The starting design is an 86-residue helical minibinder set against a DUF7848 domain-containing protein from Streptomycetaceae. All structures and binding outcomes described here are computed predictions, not measurements.

Target sequence: MGLTRRYRHMNWTATPDLEPDAPPTLHLFQCNGENEQGILCGQQSAAGEDFEAARGWSFQHLQTNPDHRSYSHVLSRPWRMLPEIEPGPEPIVPLSDTAHG

Starting binder sequence: SDAEANERLREVMSQAPGLFASIYKDPGLSKDEKFAGVNRAAAEKEAEYRAILEENFGGEPLKRREYLLTFSNVFQQAMRRVAALQ

The binder's first helix follows a target loop from Gln37 to Ala46, touching it through Asn6, Arg10, Met13, Pro17, Ala21 and Lys25. The second helix contributes a hydrogen bond from Tyr49 to target Gln44. The third crosses the target strands carrying Leu26, Leu28, Gln30 and Val74 to Ser76, then reaches target loop residues Leu40 and Glu34. Each design below mutates the binder that is best so far, called the parent.

## Design 1: Thr70Leu

Thr70Leu underperforms the parent by a wide margin in silico. In the third helix, Thr70 rests against target Leu28 and Gln30, and its backbone hydrogen-bonds to Gln30. The mutant cannot be placed reliably on the target, but leucine may simply be too bulky for this close approach.

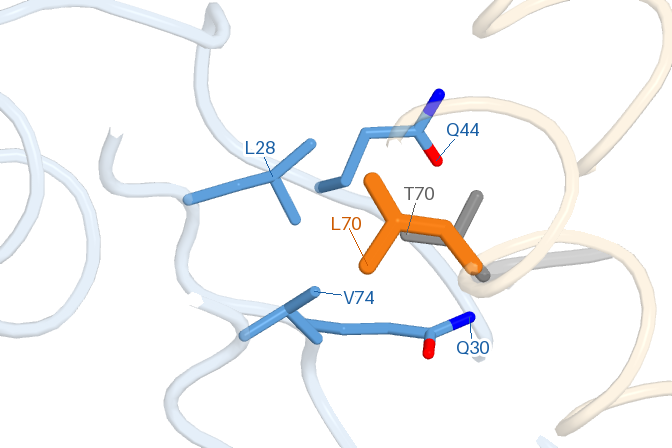
Thr70Leu overlaid on the parent's pose near target Leu28, Gln30 and Gln44, with the old side chain gray, the new one orange and target residues blue. The close-ups each come from a single predicted structure, whose polar contacts are dashed; the text counts only contacts that most of the models share.

## Design 2: Arg10Leu

Arg10Leu is predicted to be strongly deleterious. Arg10, in the first helix, hydrogen-bonds to the backbone of target Gln44 and, through its own backbone, to target Gln43. No dependable complex emerges with leucine, plausibly because its side chain offers the loop no polar partner.

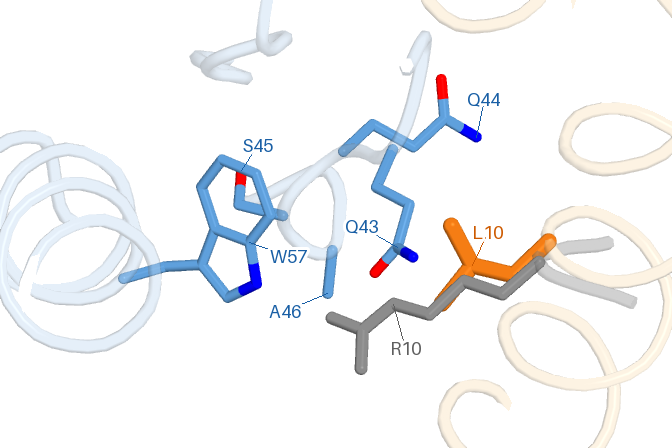
Arg10Leu beside target Gln43, Gln44, Ser45, Ala46 and Trp57.

## Design 3: Val74Thr

Val74Thr underperforms in silico. The binder's Val74, in the third helix, makes a hydrophobic contact with target Leu40. Threonine has a similar shape but trades a methyl for a hydroxyl, which probably suits a leucine neighbour less well. How the mutant sits is uncertain.

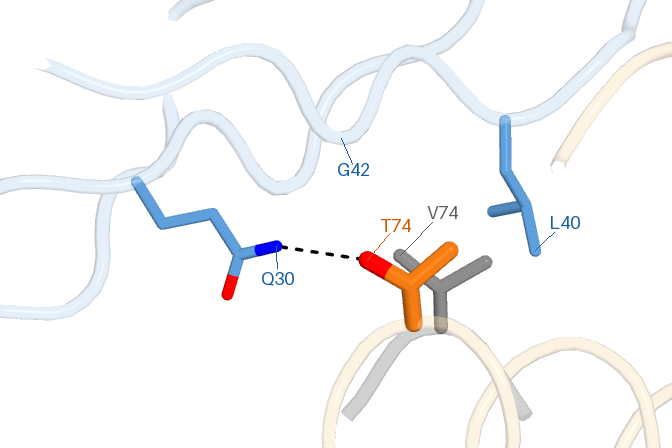
Binder Val74Thr with target Gln30, Leu40 and Gly42.

## Design 4: Met13Asn

The prediction for Met13Asn is sharply deleterious. Met13 extends from the first helix to lie against target Gly42. The shorter, polar asparagine may fail to cover this part of the loop, although no trustworthy arrangement of the mutant is available to confirm that.

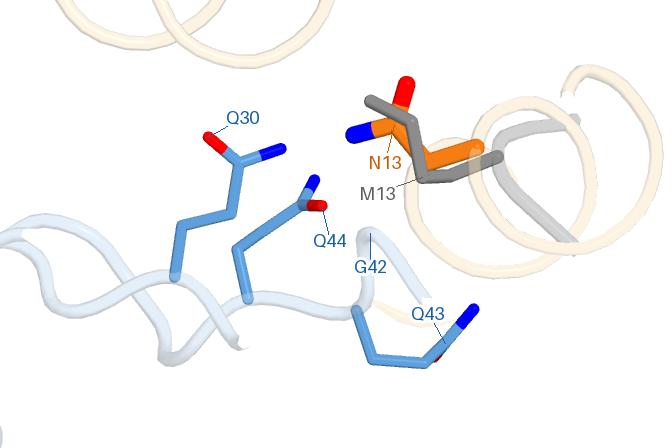
Met13Asn overlaid on the parent's pose near target Gly42, Gln43 and Gln44.

## Design 5: Arg65Tyr

With Arg65Tyr, the design greatly underperforms in silico. Arg65, early in the third helix, hydrogen-bonds to target Ser76 on a strand. The mutant's placement is unresolved, but a rigid aromatic ring may be unable to reproduce the reach of a flexible arginine.

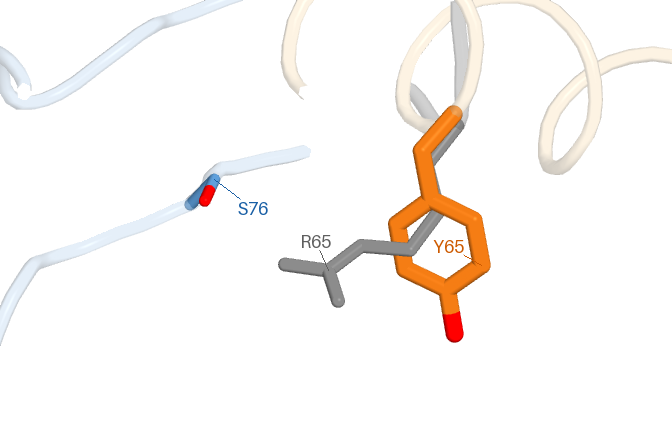
Arg65Tyr overlaid on the parent's pose beside target Ser76.

## Design 6: Ala21Val

Ala21Val is predicted to be highly deleterious. The small Ala21 lets the first helix nestle against target Ile39. With valine the binder finds no convincing position, suggesting that there is little room for a branched side chain, which is also less favourable in a helix.

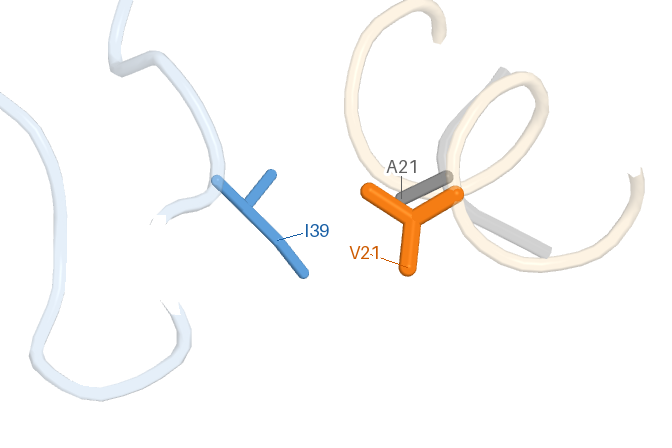
Ala21Val overlaid on the parent's pose beside target Ile39.

## Design 7: Tyr67His

In silico, Tyr67His underperforms severely. From the third helix, Tyr67 both leans on target Leu28 and hydrogen-bonds to the backbone of target Ala47. Histidine is shorter and more polar, so it probably cannot do both jobs. Its own contacts cannot be assigned with confidence.

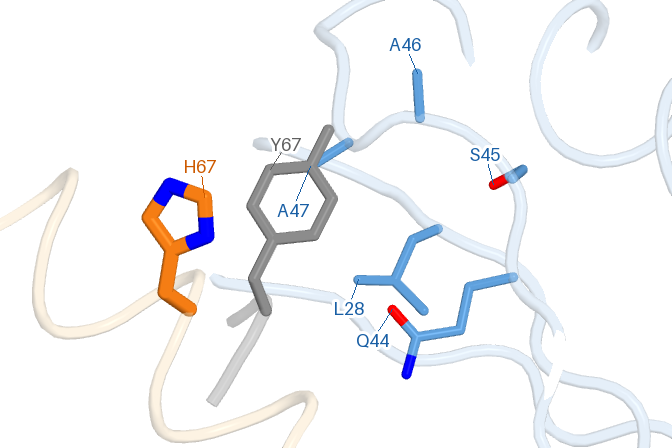
Tyr67His among target Leu28, Gln44, Ala46 and Ala47.

## Design 8: Arg10Gln

Arg10Gln is predicted to be deleterious, though less so than leucine at this position. Glutamine could in principle replace the hydrogen bond from Arg10 to the target Gln44 backbone, yet the modelled complex is unreliable. Polarity alone appears insufficient here.

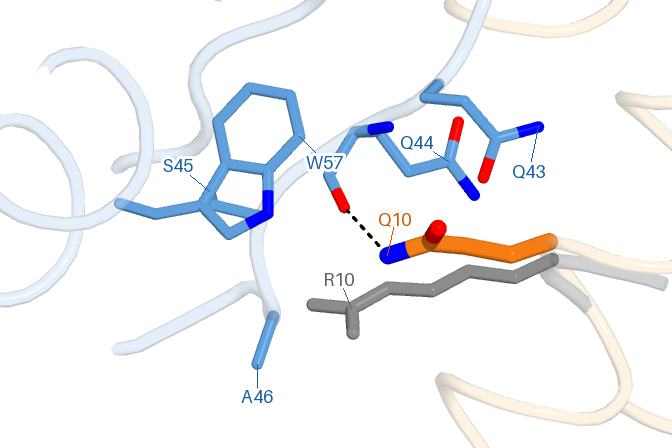
Arg10Gln beside target Gln43, Gln44, Ser45, Ala46 and Trp57.

## Design 9: Arg81Lys

Arg81Lys outperforms the starting design in silico and becomes the parent. Near the end of the third helix, lysine retains arginine's salt bridge to target Glu34 and its hydrogen bond to the target Gly38 backbone. Further away, binder Tyr67 gains contact with target Ala46, and binder Thr70 gains a hydrogen bond to target Gln44. The unchanged local contacts do not explain the improvement, which may reflect a small resettling of the helix.

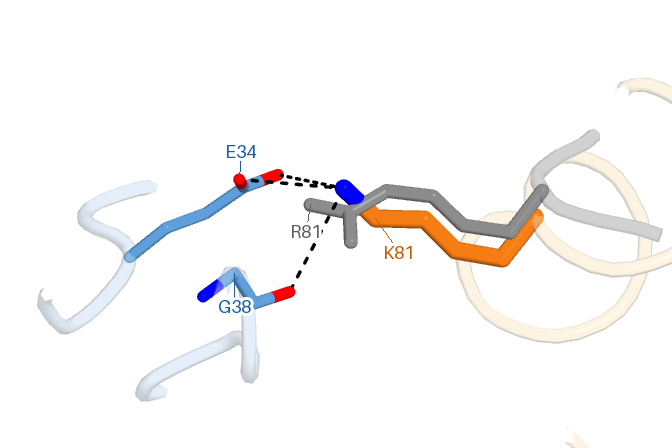
Arg81Lys with target Glu34 and Gly38.

## Design 10: Arg10Asn

Arg10Asn is predicted to be strongly beneficial and is carried forward alongside Arg81Lys. Asn10 preserves the hydrogen bonds to target Gln43 and Gln44 and also fits against Gln43. Given the results for leucine and glutamine, the likely preference is for a short polar group that meets the loop backbone at close range.

The gain comes despite losses elsewhere: binder Met13 eases away from target Gly42, binder Glu66 loses contact with target Val74, and binder Lys81 gives up its hydrogen bond to target Gly38.

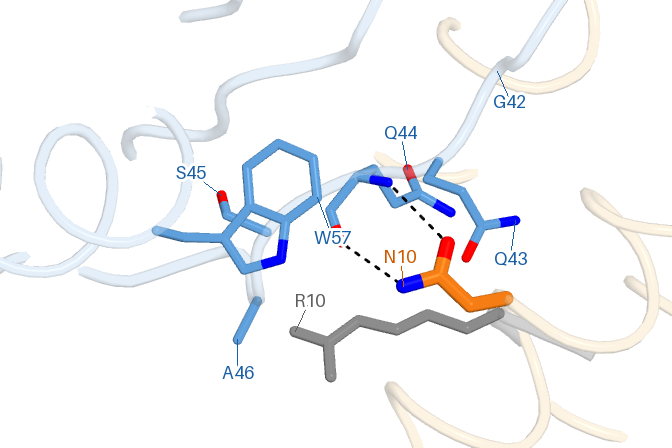
Arg10Asn with target Gly42 to Ala46 and Trp57.

## Design 11: Glu66Leu

Glu66Leu outperforms the parent in silico, so the new parent carries Arg10Asn + Glu66Leu + Arg81Lys. In the third helix, Glu66 lies against target Leu26 and Leu75 and hydrogen-bonds to the target Ser76 backbone. Leucine forfeits that bond but contacts target Leu26, Leu28, Val74 and Leu75. Covering this hydrophobic patch without burying a charge probably outweighs the lost bond. Binder Leu69 also gains contact with target Val74, and binder Lys25 settles against target Gln37.

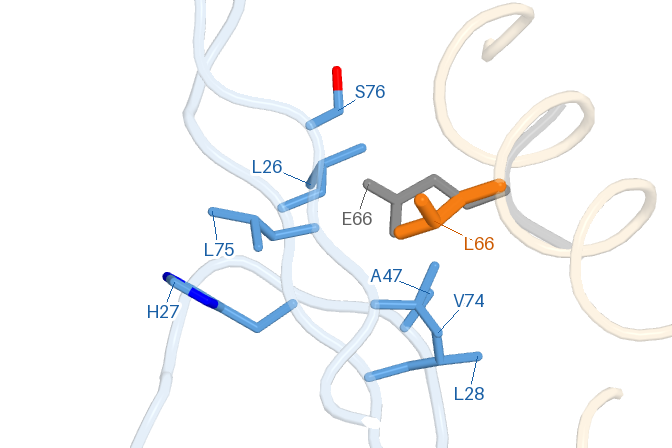
Glu66Leu facing target Leu26, Leu28, Val74, Leu75 and Ser76.

## Design 12: Lys81Arg

The reversion Lys81Arg is predicted to be neutral, and the parent keeps lysine. Arginine maintains the salt bridge to target Glu34 and restores the bond to the target Gly38 backbone, while binder Gln77 loses a hydrogen bond to Glu34. These changes may cancel, and lysine's earlier advantage seems to depend on the surrounding sequence.

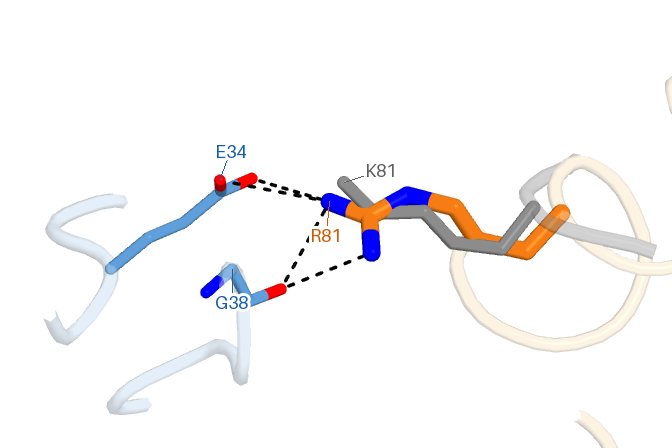
Lys81Arg with target Glu34 and Gly38.

## Design 13: Leu69Phe

Leu69Phe roughly matches the parent in silico and is not retained. Either side chain reaches from the third helix to target Val74. The larger ring finds no additional partner, which may be why it adds nothing.

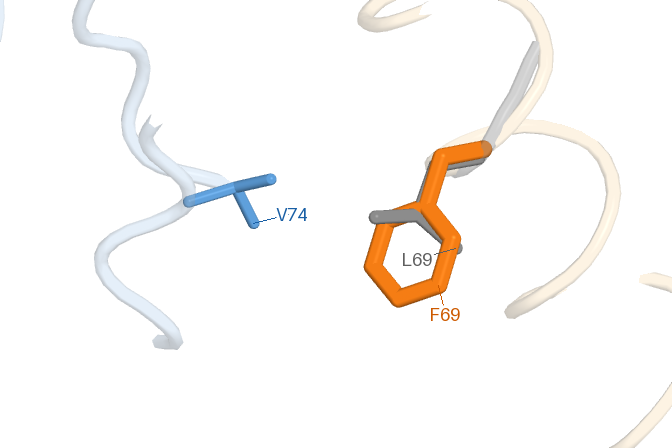
Leu69Phe beside target Val74.

## Design 14: Met13His

The predicted effect of Met13His is neutral, so methionine stays. In this parent, Met13 only grazes target Gln30 and the loop from Cys41 to Gln44. Histidine sits against target Gly42 and Gln44 and hydrogen-bonds to both, to Gly42 through its backbone. The cost of removing water from these polar groups may offset the new bonds. Since asparagine fares poorly on an earlier parent, size may matter more than polarity here, though the backgrounds differ.

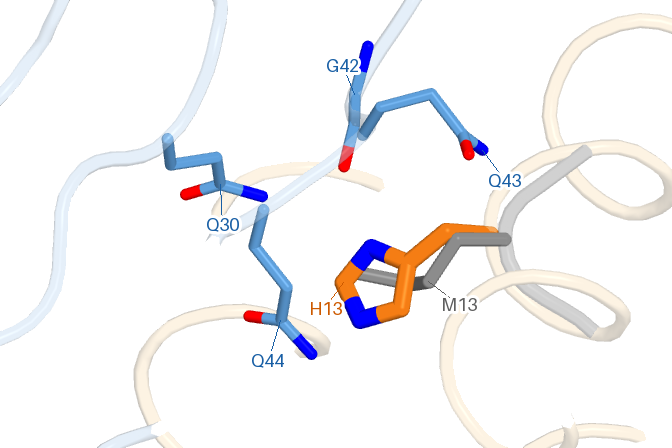
Met13His with target Gln30, Gly42, Gln43 and Gln44.

## Design 15: Thr70Ala

Thr70Ala performs on a par with the parent in silico and is not carried forward. Alanine keeps the contact with target Leu28 and the backbone hydrogen bond to target Gln30, but loses threonine's close fit against Gln30 and its bond to target Gln44. Binder Leu66 gains contact with target His27. Read alongside Thr70Leu, this suggests that small size matters more than the hydroxyl.

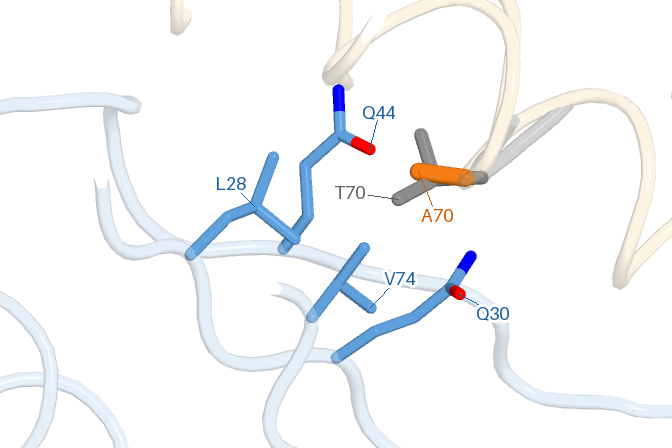
Thr70Ala near target Leu28, Gln30, Gln44 and Val74.

## Design 16: Asn6His

Asn6His is predicted to be neutral, leaving the parent unchanged. Early in the first helix, Asn6 hydrogen-bonds to the backbones of target Gln44 and Ser45 and touches Ala46. Histidine bonds to the backbones of Gln44 and Ala46 and touches Ser45 and Ala46, apparently an equivalent way to hold the same loop.

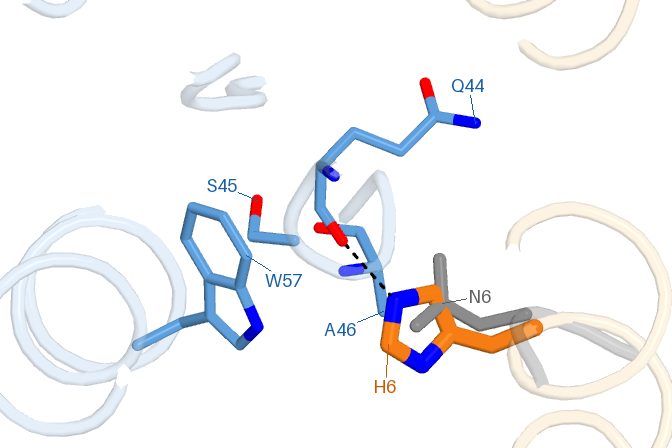
Asn6His beside target Gln44, Ser45, Ala46 and Trp57.

## The best design and what the predictions favour

The best design of the series carries Arg10Asn + Glu66Leu + Arg81Lys. It far outperforms the starting design in silico, and its interface is modelled with confidence.

Final binder sequence: SDAEANERLNEVMSQAPGLFASIYKDPGLSKDEKFAGVNRAAAEKEAEYRAILEENFGGEPLKRRLYLLTFSNVFQQAMRKVAALQ

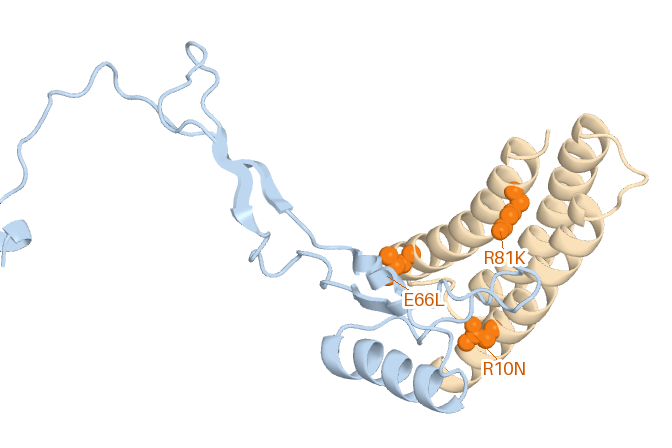
The whole final complex, with the target pale blue, the binder pale orange and the side chains of Arg10Asn + Glu66Leu + Arg81Lys as orange spheres.

Along the target loop from Gln43 to Ala46, the predictions favour polar side chains that hydrogen-bond to the backbone: asparagine at binder position 10, and asparagine or histidine at 6. Over the target strands they favour hydrophobic cover, with leucine at 66 and leucine or phenylalanine at 69, while binder Tyr67 links target Leu28 to Ala47. They also favour small residues at binder positions 21 and 70, valine at 74 against target Leu40, arginine at 65 near target Ser76, and a positive charge at 81 opposite target Glu34. Position 13 accepts methionine or histidine.

The changes to avoid, each tested only on the starting design, are added bulk at binder positions 21 and 70, leucine or glutamine at 10, asparagine at 13, tyrosine at 65, histidine at 67 and threonine at 74. Extra hydrogen bonds alone do not reliably improve the predictions, which appear to depend more on matching each side chain's size and polarity to its patch of the target.